# Designing a minibinder against a thioredoxin family protein

Our target was a thioredoxin family protein from Bacteroidota. The site consisted of a short helical stretch and the loops around it, and we approached it with a 73-residue helical minibinder.

The target sequence: MADMAQGNTQELQVLVFQRNDCSVCHAIEPKLKELFSRYALLQVKWIDVEEIPEMAGRYLVFTVPAVLLLYEGKEQFRLVRNFALSELEQKINKVLQYF

The starting binder: MLLSEEELERFLAEYAEDDEEREEARDALRLIQKFSDEFLEEVLAEARERGRDDPAYLALEFVREVRRARRAR

Predicted complex (target, then binder):
């Protein structure tokens, strides 16, 4: 299951990139968890860029916090560092109008 | 291999125009300097498709330049 190519399933995935020593990341984390809990279709993965730098490189994410929404492996949008939760919610809702 | 403070400041002085860009560049370099040479080349290839003016591309290329210079010493 973990080895399945994401592009072969109808999957909405959120990748949240963070760093353990990032105070902004820790401040926004509970708010992000609350927001994502409202969306049953989202599969959320939390990535520590210090622990898994290859994931950060794979998605070209070099500053945190960053939130990427993928549909079947294809990036629909990203928000990096200075974004409002309302902006994130609006972008998620826009993608979801196709479902 | 980690960047020295002098190498870090050289990149920031050349490419960062304000305090926000300096912090973003510092964060990027902190991460990129952990890449193997092989992975760095793979990521550079992808970043080039996004544009040579992309801050990520510039940071990746800078780390590659530093590594090449150190090997030439």
């Amino acid at each position: 299951m973990a080895d399945m190519a994401q592009g072969n399933t109808q999957e909405l995935q959120v990748l949240v990139f963070q760093r353990n020593d990032c105070s902004v990341c820790h401040a926004i984390e509970p708010k992000l968890k609350e927001l994502f809990s409202r969306y049953a279709l989202l599969q959320v993965k939390w990535i520590d860029v210090e622990e898994i730098p290859e994931m950060a490189g794979r998605y070209l994410v070099f500053t945190v916090p960053a939130v990427l929404l993928l549909y079947e492996g294809k990036e629909q949008f990203r928000l990096v560092r200075n974004f409002a939760l309302s902006e994130l919610e609006q972008k998620i809702n826009k993608v979801l109008q196709y479902f | 291999m980690l960047l020295s403070e002098e190498e870090l400041e050289r990149f920031l002085a050349e490419y960062a125009e304000d305090d926000e860009e300096r912090e973003e560049a510092r964060d990027a370099l902190r991460l990129i300097q952990k890449f193997s040479d092989e992975f760095l080349e793979e990521v550079l290839a992808e970043a080039r498709e996004r544009g040579r003016d992309d801050p990520a591309y510039l940071a990746l290329e800078f780390v590659r330049e530093v590594r090449r210079a150190r090997r030439a010493r």

On the target, P53, A56, G57, L60 and F62 formed a largely nonpolar patch, bordered by charged residues including R19, D21, E50 and R81. Every structure and binding effect you will meet here was computed, and none was measured. Each mutant was built on the best design so far, the incumbent, and compared with it.

## 1. K34L, F35L and F39L

With K34L, F35L and F39L, predicted binding came out weaker than for the starting design. Originally, binder K34 formed a salt bridge with target E50, while the two phenylalanines covered target P53, E54, G57 and F62. The mutant could not be placed reliably, and we could not single out any substitution.

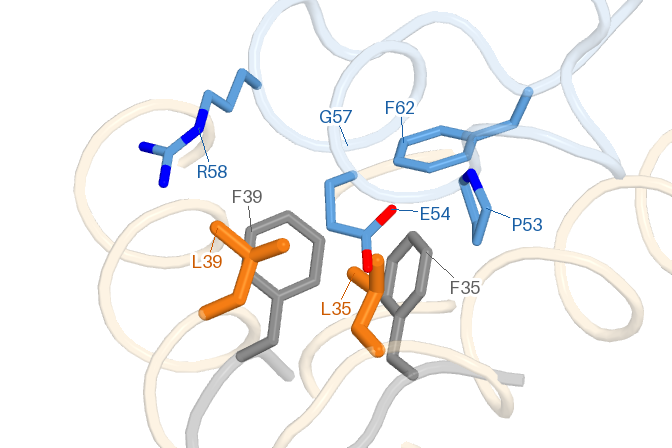
F35L and F39L near target P53, E54, G57 and F62, with old side chains gray, new ones orange and target residues blue. Only one of the repeated predictions is pictured each time, with dashes for its possible hydrogen bonds; only those that persist from model to model count as bonds in the text.

## 2. F35V and A47Y

Next came F35V and A47Y, and predicted binding worsened sharply. Binder F35 had rested against target P53, G57 and F62, while A47 only grazed target L60. Valine may have been too small or tyrosine too bulky, but there was no trustworthy bound structure to tell us.

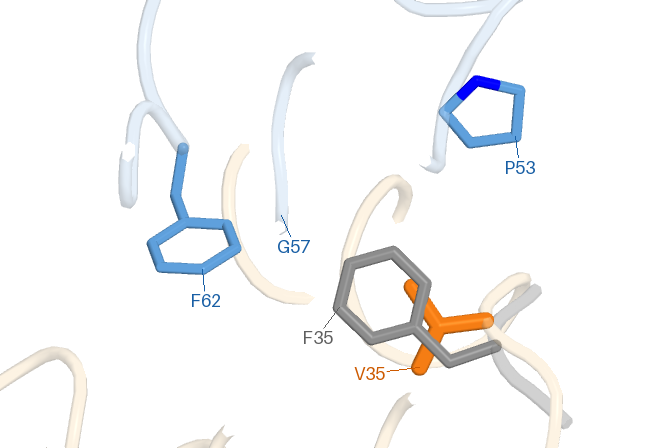
F35V, overlaid on the earlier design's pose, beside target P53, G57 and F62.

## 3. E20D, D27E and E46L

Carrying E20D, D27E and E46L, the binder was predicted to bind more readily, and it became the incumbent. Binder D20 traded a hydrogen bond to target N82 for a salt bridge with R81. The longer E27 kept the bridges to target R19 and R81 while also reaching T63 and the backbone of V64. L46 settled against target R58 and L60, which glutamate had hardly touched. Any of these could have helped.

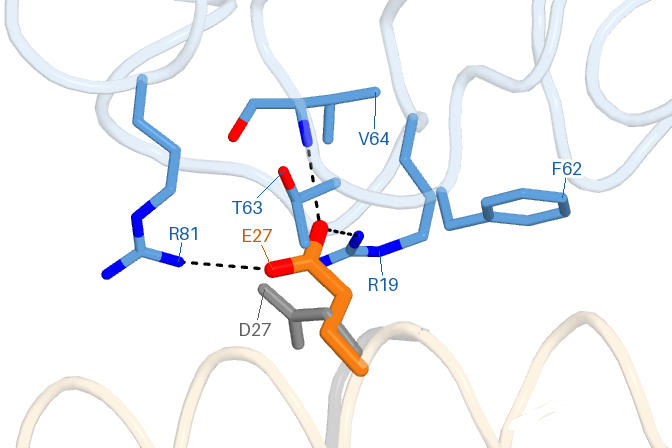
D27E among target R19, T63, V64 and R81.

## 4. A56I

With A56I, modelled binding came out about equal to the incumbent's, so alanine stayed. Both side chains touched target F62. Binder A28 gained contact with that ring, but E27 lost target T63 and V64, and L31 lost target P53. The extra bulk seemed merely to redistribute the contacts.

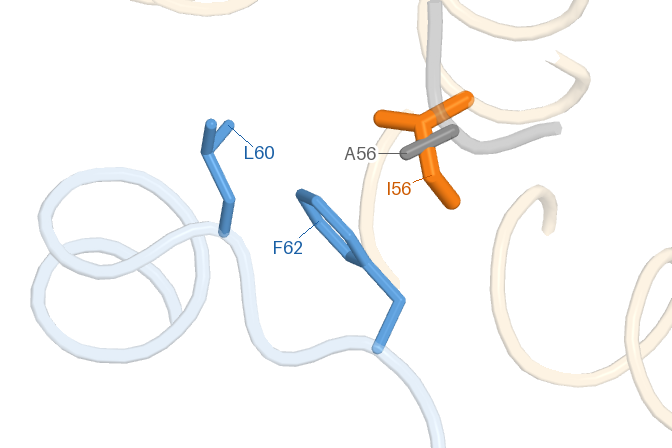
Binder A56I beside target L60 and F62.

## 5. R52V

For R52V, the prediction was that binding improved, and we carried it forward. Neither residue at this binder loop position made a lasting contact with the target in this comparison. Elsewhere, binder L31 picked up target A56, and K34 picked up target P53. The effect may have been indirect; the contacts did not establish its cause.

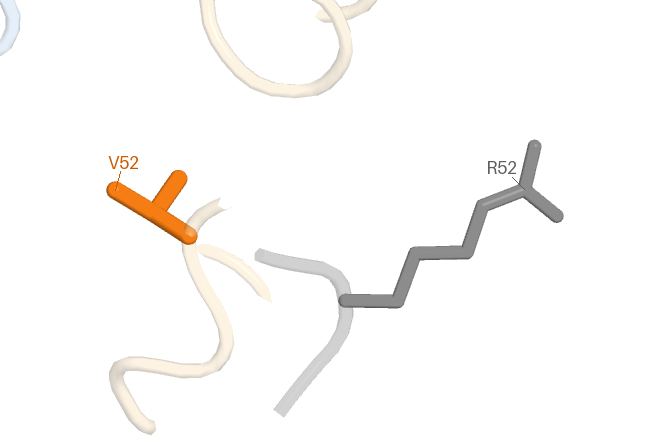
R52V, with the old binder overlaid on the new pose and no target residue near enough to draw.

## 6. R50Q and P55L

Given R50Q and P55L, the binder was expected to bind more readily, and both were kept. Binder R50 had lain against target L60 and paired with E75, but also sat near the target's positive R78. Glutamine only brushed L60. Position 55, in binder helix 4, had no stable target contact before or after. Relief of charge repulsion was one plausible reason, and replacing a helical proline was another.

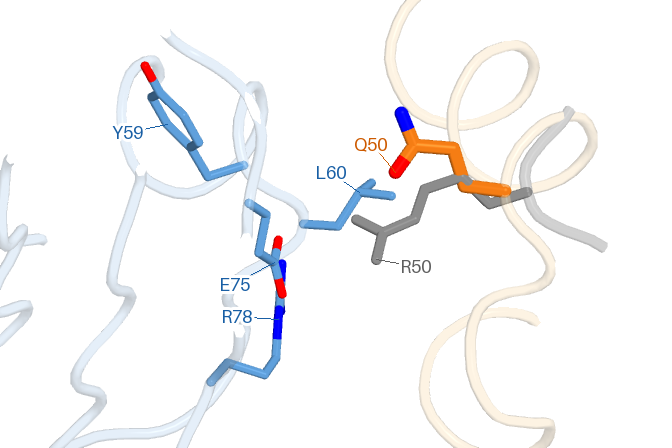
R50Q near target Y59, L60, E75 and R78.

## 7. K34L

With K34L alone, predicted binding came out stronger, giving us a new incumbent. Lysine had bridged to target E50 and touched P53; leucine gave up the charge pair and lay against both. An exposed salt bridge often earns little because water competes for it, so nonpolar packing may have been worth more. This also cast suspicion on the phenylalanine substitutions in our first mutant, although the background differed.

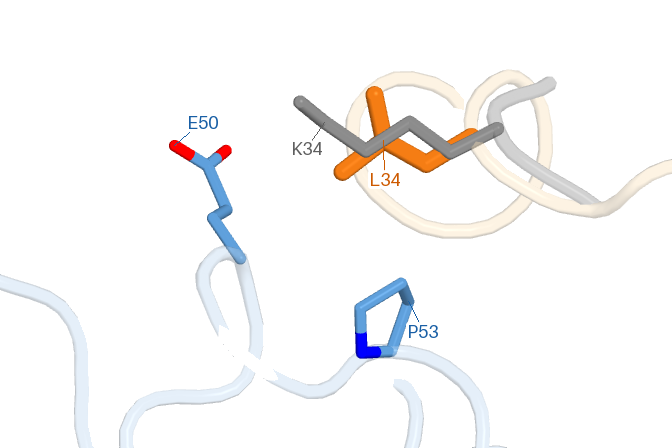
K34L beside target E50 and P53.

## 8. D20E

When we came to D20E, predicted binding held, and the incumbent stayed. The salt bridge to target R81 gave way to a glancing contact with N82. That bridge was apparently dispensable, suggesting that the third mutant owed more to its other substitutions.

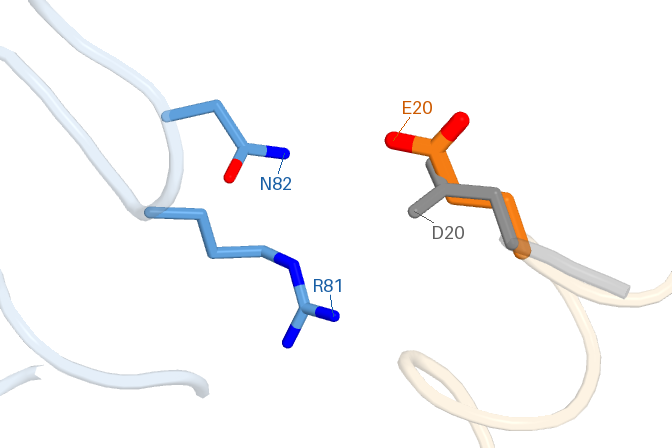
D20E near target R81 and N82.

## 9. E23D

Bearing E23D, the binder was predicted to bind much as before, and we kept glutamate. Binder E23 had no persistent target contact, and aspartate merely skimmed target R81. Shortening a peripheral acid seemed to matter little.

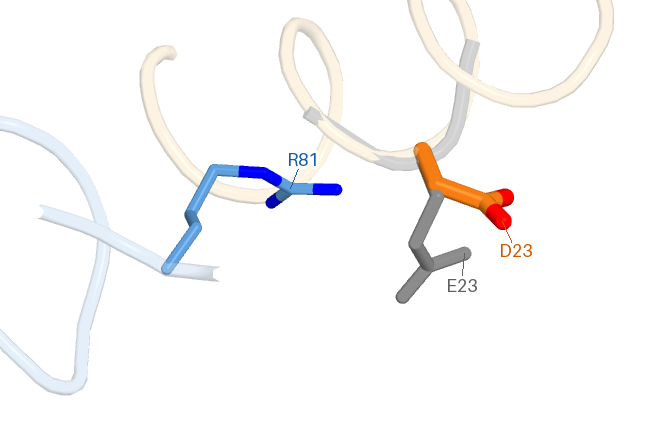
E23D beside target R81.

## 10. E23Y, F39Y and L46T

With E23Y, F39Y and L46T, computed binding came out weaker than for the incumbent. Binder Y23 met target R81, E24 bridged to it, and Y39 hydrogen-bonded to the target backbone at E54 and R58. However, T46 lost target R58, F35 lost target G57, and E27 lost its bonds to target V64 and R81. The new contacts apparently did not repay those losses.

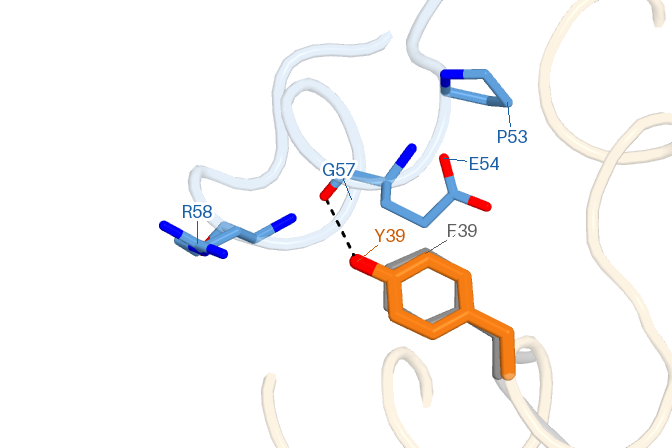
F39Y against target P53, E54, G57 and R58.

## 11. L34E

Then came L34E, for which predicted binding worsened greatly. Leucine's packing against target E50 and P53 disappeared, and binder L31 lost target A56. Glutamate was probably repelled by E50. You can now read the series at this position: a nonpolar side chain fared best, a positive one next, and a negative one worst.

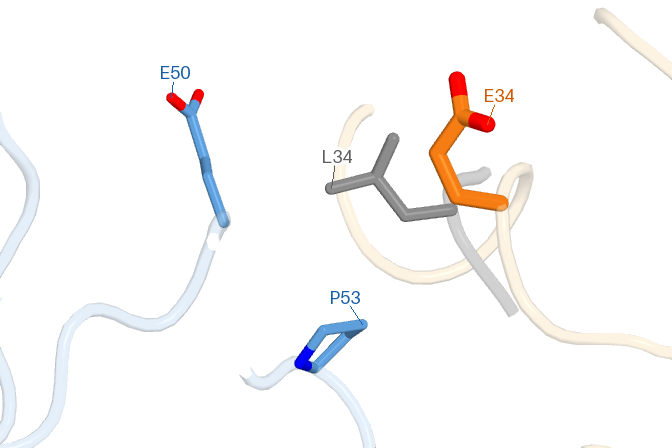
L34E near target E50 and P53.

## 12. E24Y

Carrying E24Y, the binder was expected to bind about as before, so the substitution was not retained. Tyrosine kept the contact with target R81 and added T63. Meanwhile, binder E27 exchanged packing for a hydrogen bond at T63 and lost its bonds to target V64 and R81. The two binder residues may have competed for the same surface.

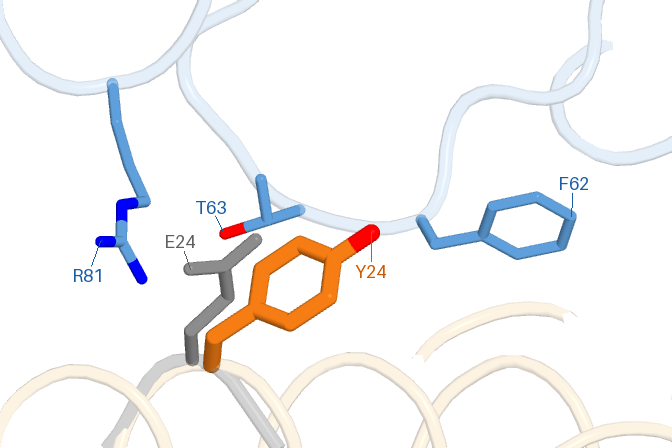
E24Y beside target F62, T63 and R81.

## 13. D20E, F39Y and A47G

With D20E, F39Y and A47G, predicted binding came out far weaker. The bridge from position 20 to target R81 went, Y39 again bonded to the target backbone, and binder Q50 and V52 lost the contacts they had by now made with target L60. Since D20E alone had been neutral, the likelier causes were the tyrosine or a glycine loosening helix 3.

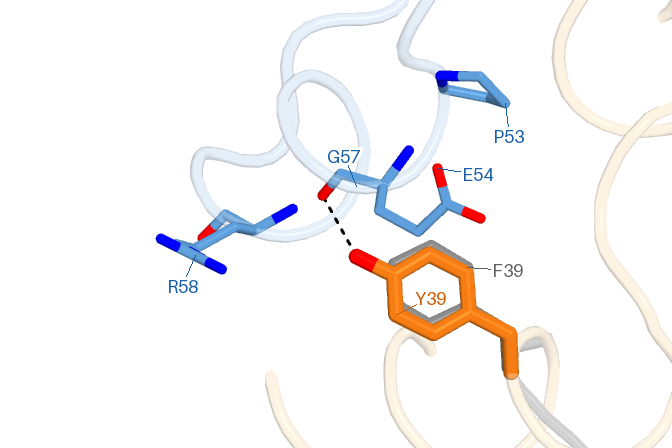
F39Y with target P53, E54, G57 and R58.

## 14. L34Y and F39N

For L34Y with F39N, modelled binding worsened markedly. Y34 kept target P53 but lost E50, and N39 kept target E54 but lost G57. Binder D20 and E27 also let go of target R81, and L31 of target P53. Glycine leaves a flat surface that suits a ring, so uncovering G57 may have contributed.

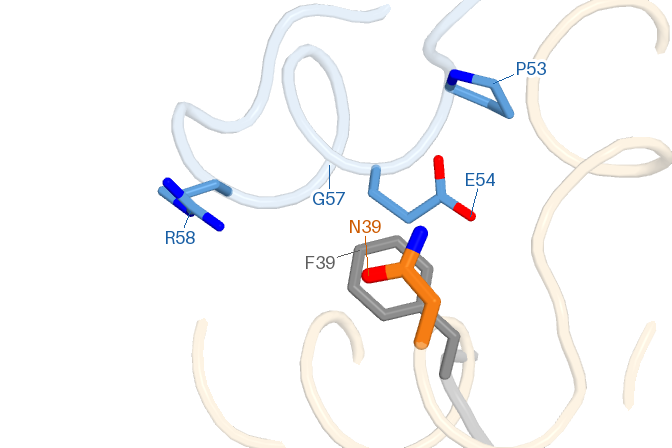
F39N near target P53, E54, G57 and R58.

## 15. E23W

Given E23W, the binder was predicted to bind as before, and the incumbent stood. Where glutamate had been unengaged, tryptophan leaned on target T63 and R81. Binder E24 gained a bridge to R81, while E27 lost its own and its bond to target V64. As with E24Y, a ring here seemed to trade one interaction for another.

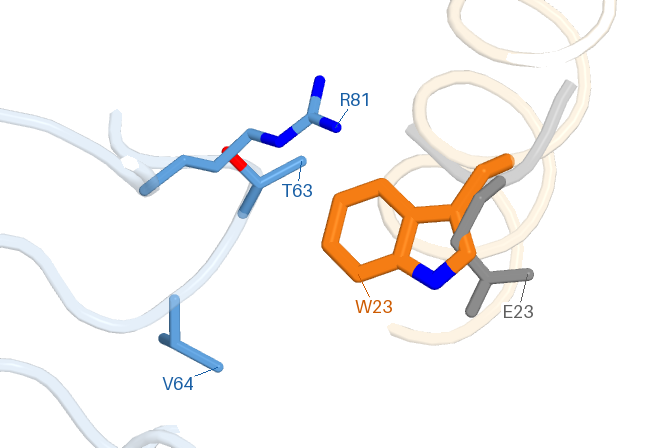
E23W beside target T63, V64 and R81.

## 16. E27S, R30Y and F39M

With E27S, R30Y and F39M, predicted binding came out much weaker. Serine lost E27's bridges to target R19 and R81 and its bond to V64. Y30 removed a positive charge near target R19 and hydrogen-bonded to E50, but sacrificed the bridges to D21 and E50. M39 touched target P53 and E54, leaving G57. Dismantling the charge network was a plausible cause, though we could not separate it from F39M.

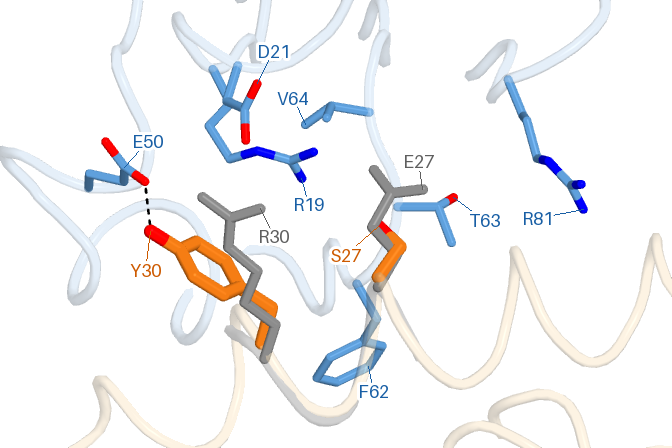
E27S and R30Y among target R19, D21, E50, V64 and R81.

## 17. F39H

In the case of F39H, computed binding held, and phenylalanine stayed. Histidine preserved the packing against target E54 and G57 and added a hydrogen bond to the E54 backbone. A flat ring seemed sufficient here, with no evident reward for the extra bond.

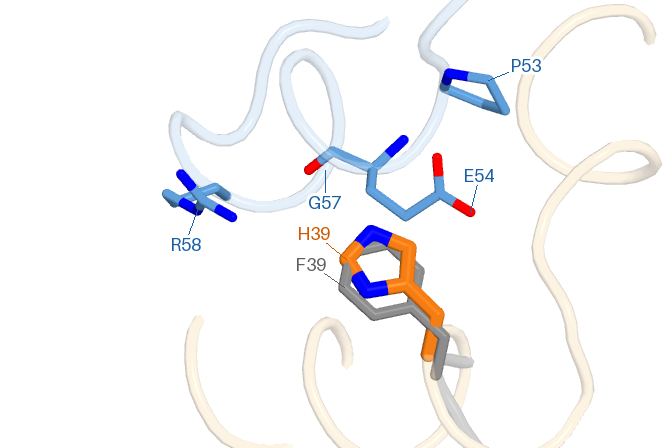
F39H against target P53, E54, G57 and R58.

## 18. D20E and V43A

Bearing D20E and V43A, the binder was predicted to bind far less readily. Binder V43 had sat against target G57 and F62, whereas alanine scarcely reached the target. E20 made no lasting contact, and binder L31, L46 and Q50 lost target P53, R58 and L60, respectively. Because D20E alone was tolerated, the missing valine bulk was the likely cause.

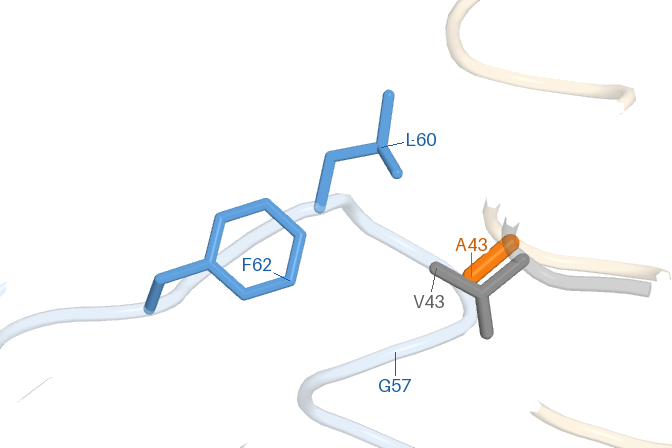
V43A near target G57, L60 and F62.

## 19. L31Y and L60Q

With L31Y and L60Q, predicted binding came out far weaker than for the incumbent. Binder L31 had nestled among target V49, P53, A56 and F62, and binder L60 had also touched F62. Tyrosine may have crowded that space, or glutamine may have been too polar, but no dependable pose emerged to explain the result.

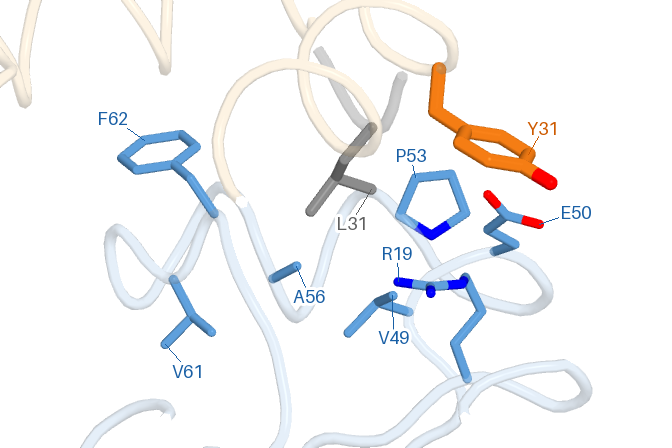
L31Y, overlaid on the earlier design's pose, among target V49, P53, A56 and F62.

## What this target wants from a binder

The best design was the seventh mutant, which carried E20D, D27E, K34L, E46L, R50Q, R52V and P55L. It was predicted to bind far better than the start, with a confidently modelled interface.

Its sequence: MLLSEEELERFLAEYAEDDDEREEAREALRLIQLFSDEFLEEVLALAREQGVDDLAYLALEFVREVRRARRAR

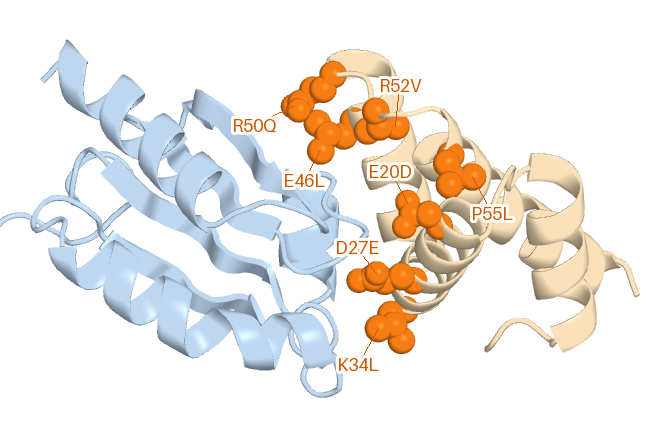
The final complex, with the target pale blue, the binder pale orange and side chains that differ from the start as orange spheres.

So what should you take away? First, the predictions favored nonpolar cover over target P53, G57 and F62, supplied by binder L31, I32, F35, V43, A56 and L60. Around it, they favored leucine at 34 and accepted phenylalanine or histidine at 39. Leucine at 46, against target R58 and L60, arrived as part of an improved combination.

Second, they favored complementary charges along the border: binder E27 reaching target R19 and R81, and binder R30 pairing with target D21 and E50. Either acid served at 20, and rings at 23 or 24 brought no net gain. Valine at 52 and the pair Q50 and L55 were also preferred, for less certain reasons.

Finally, the predictions argued against an acid at 34. They also disfavored mutants that shrank 35 or 43, removed the ring at 39, put polar groups at 31 and 60, or stripped the charges from 27 and 30, though all of that evidence came from combined substitutions.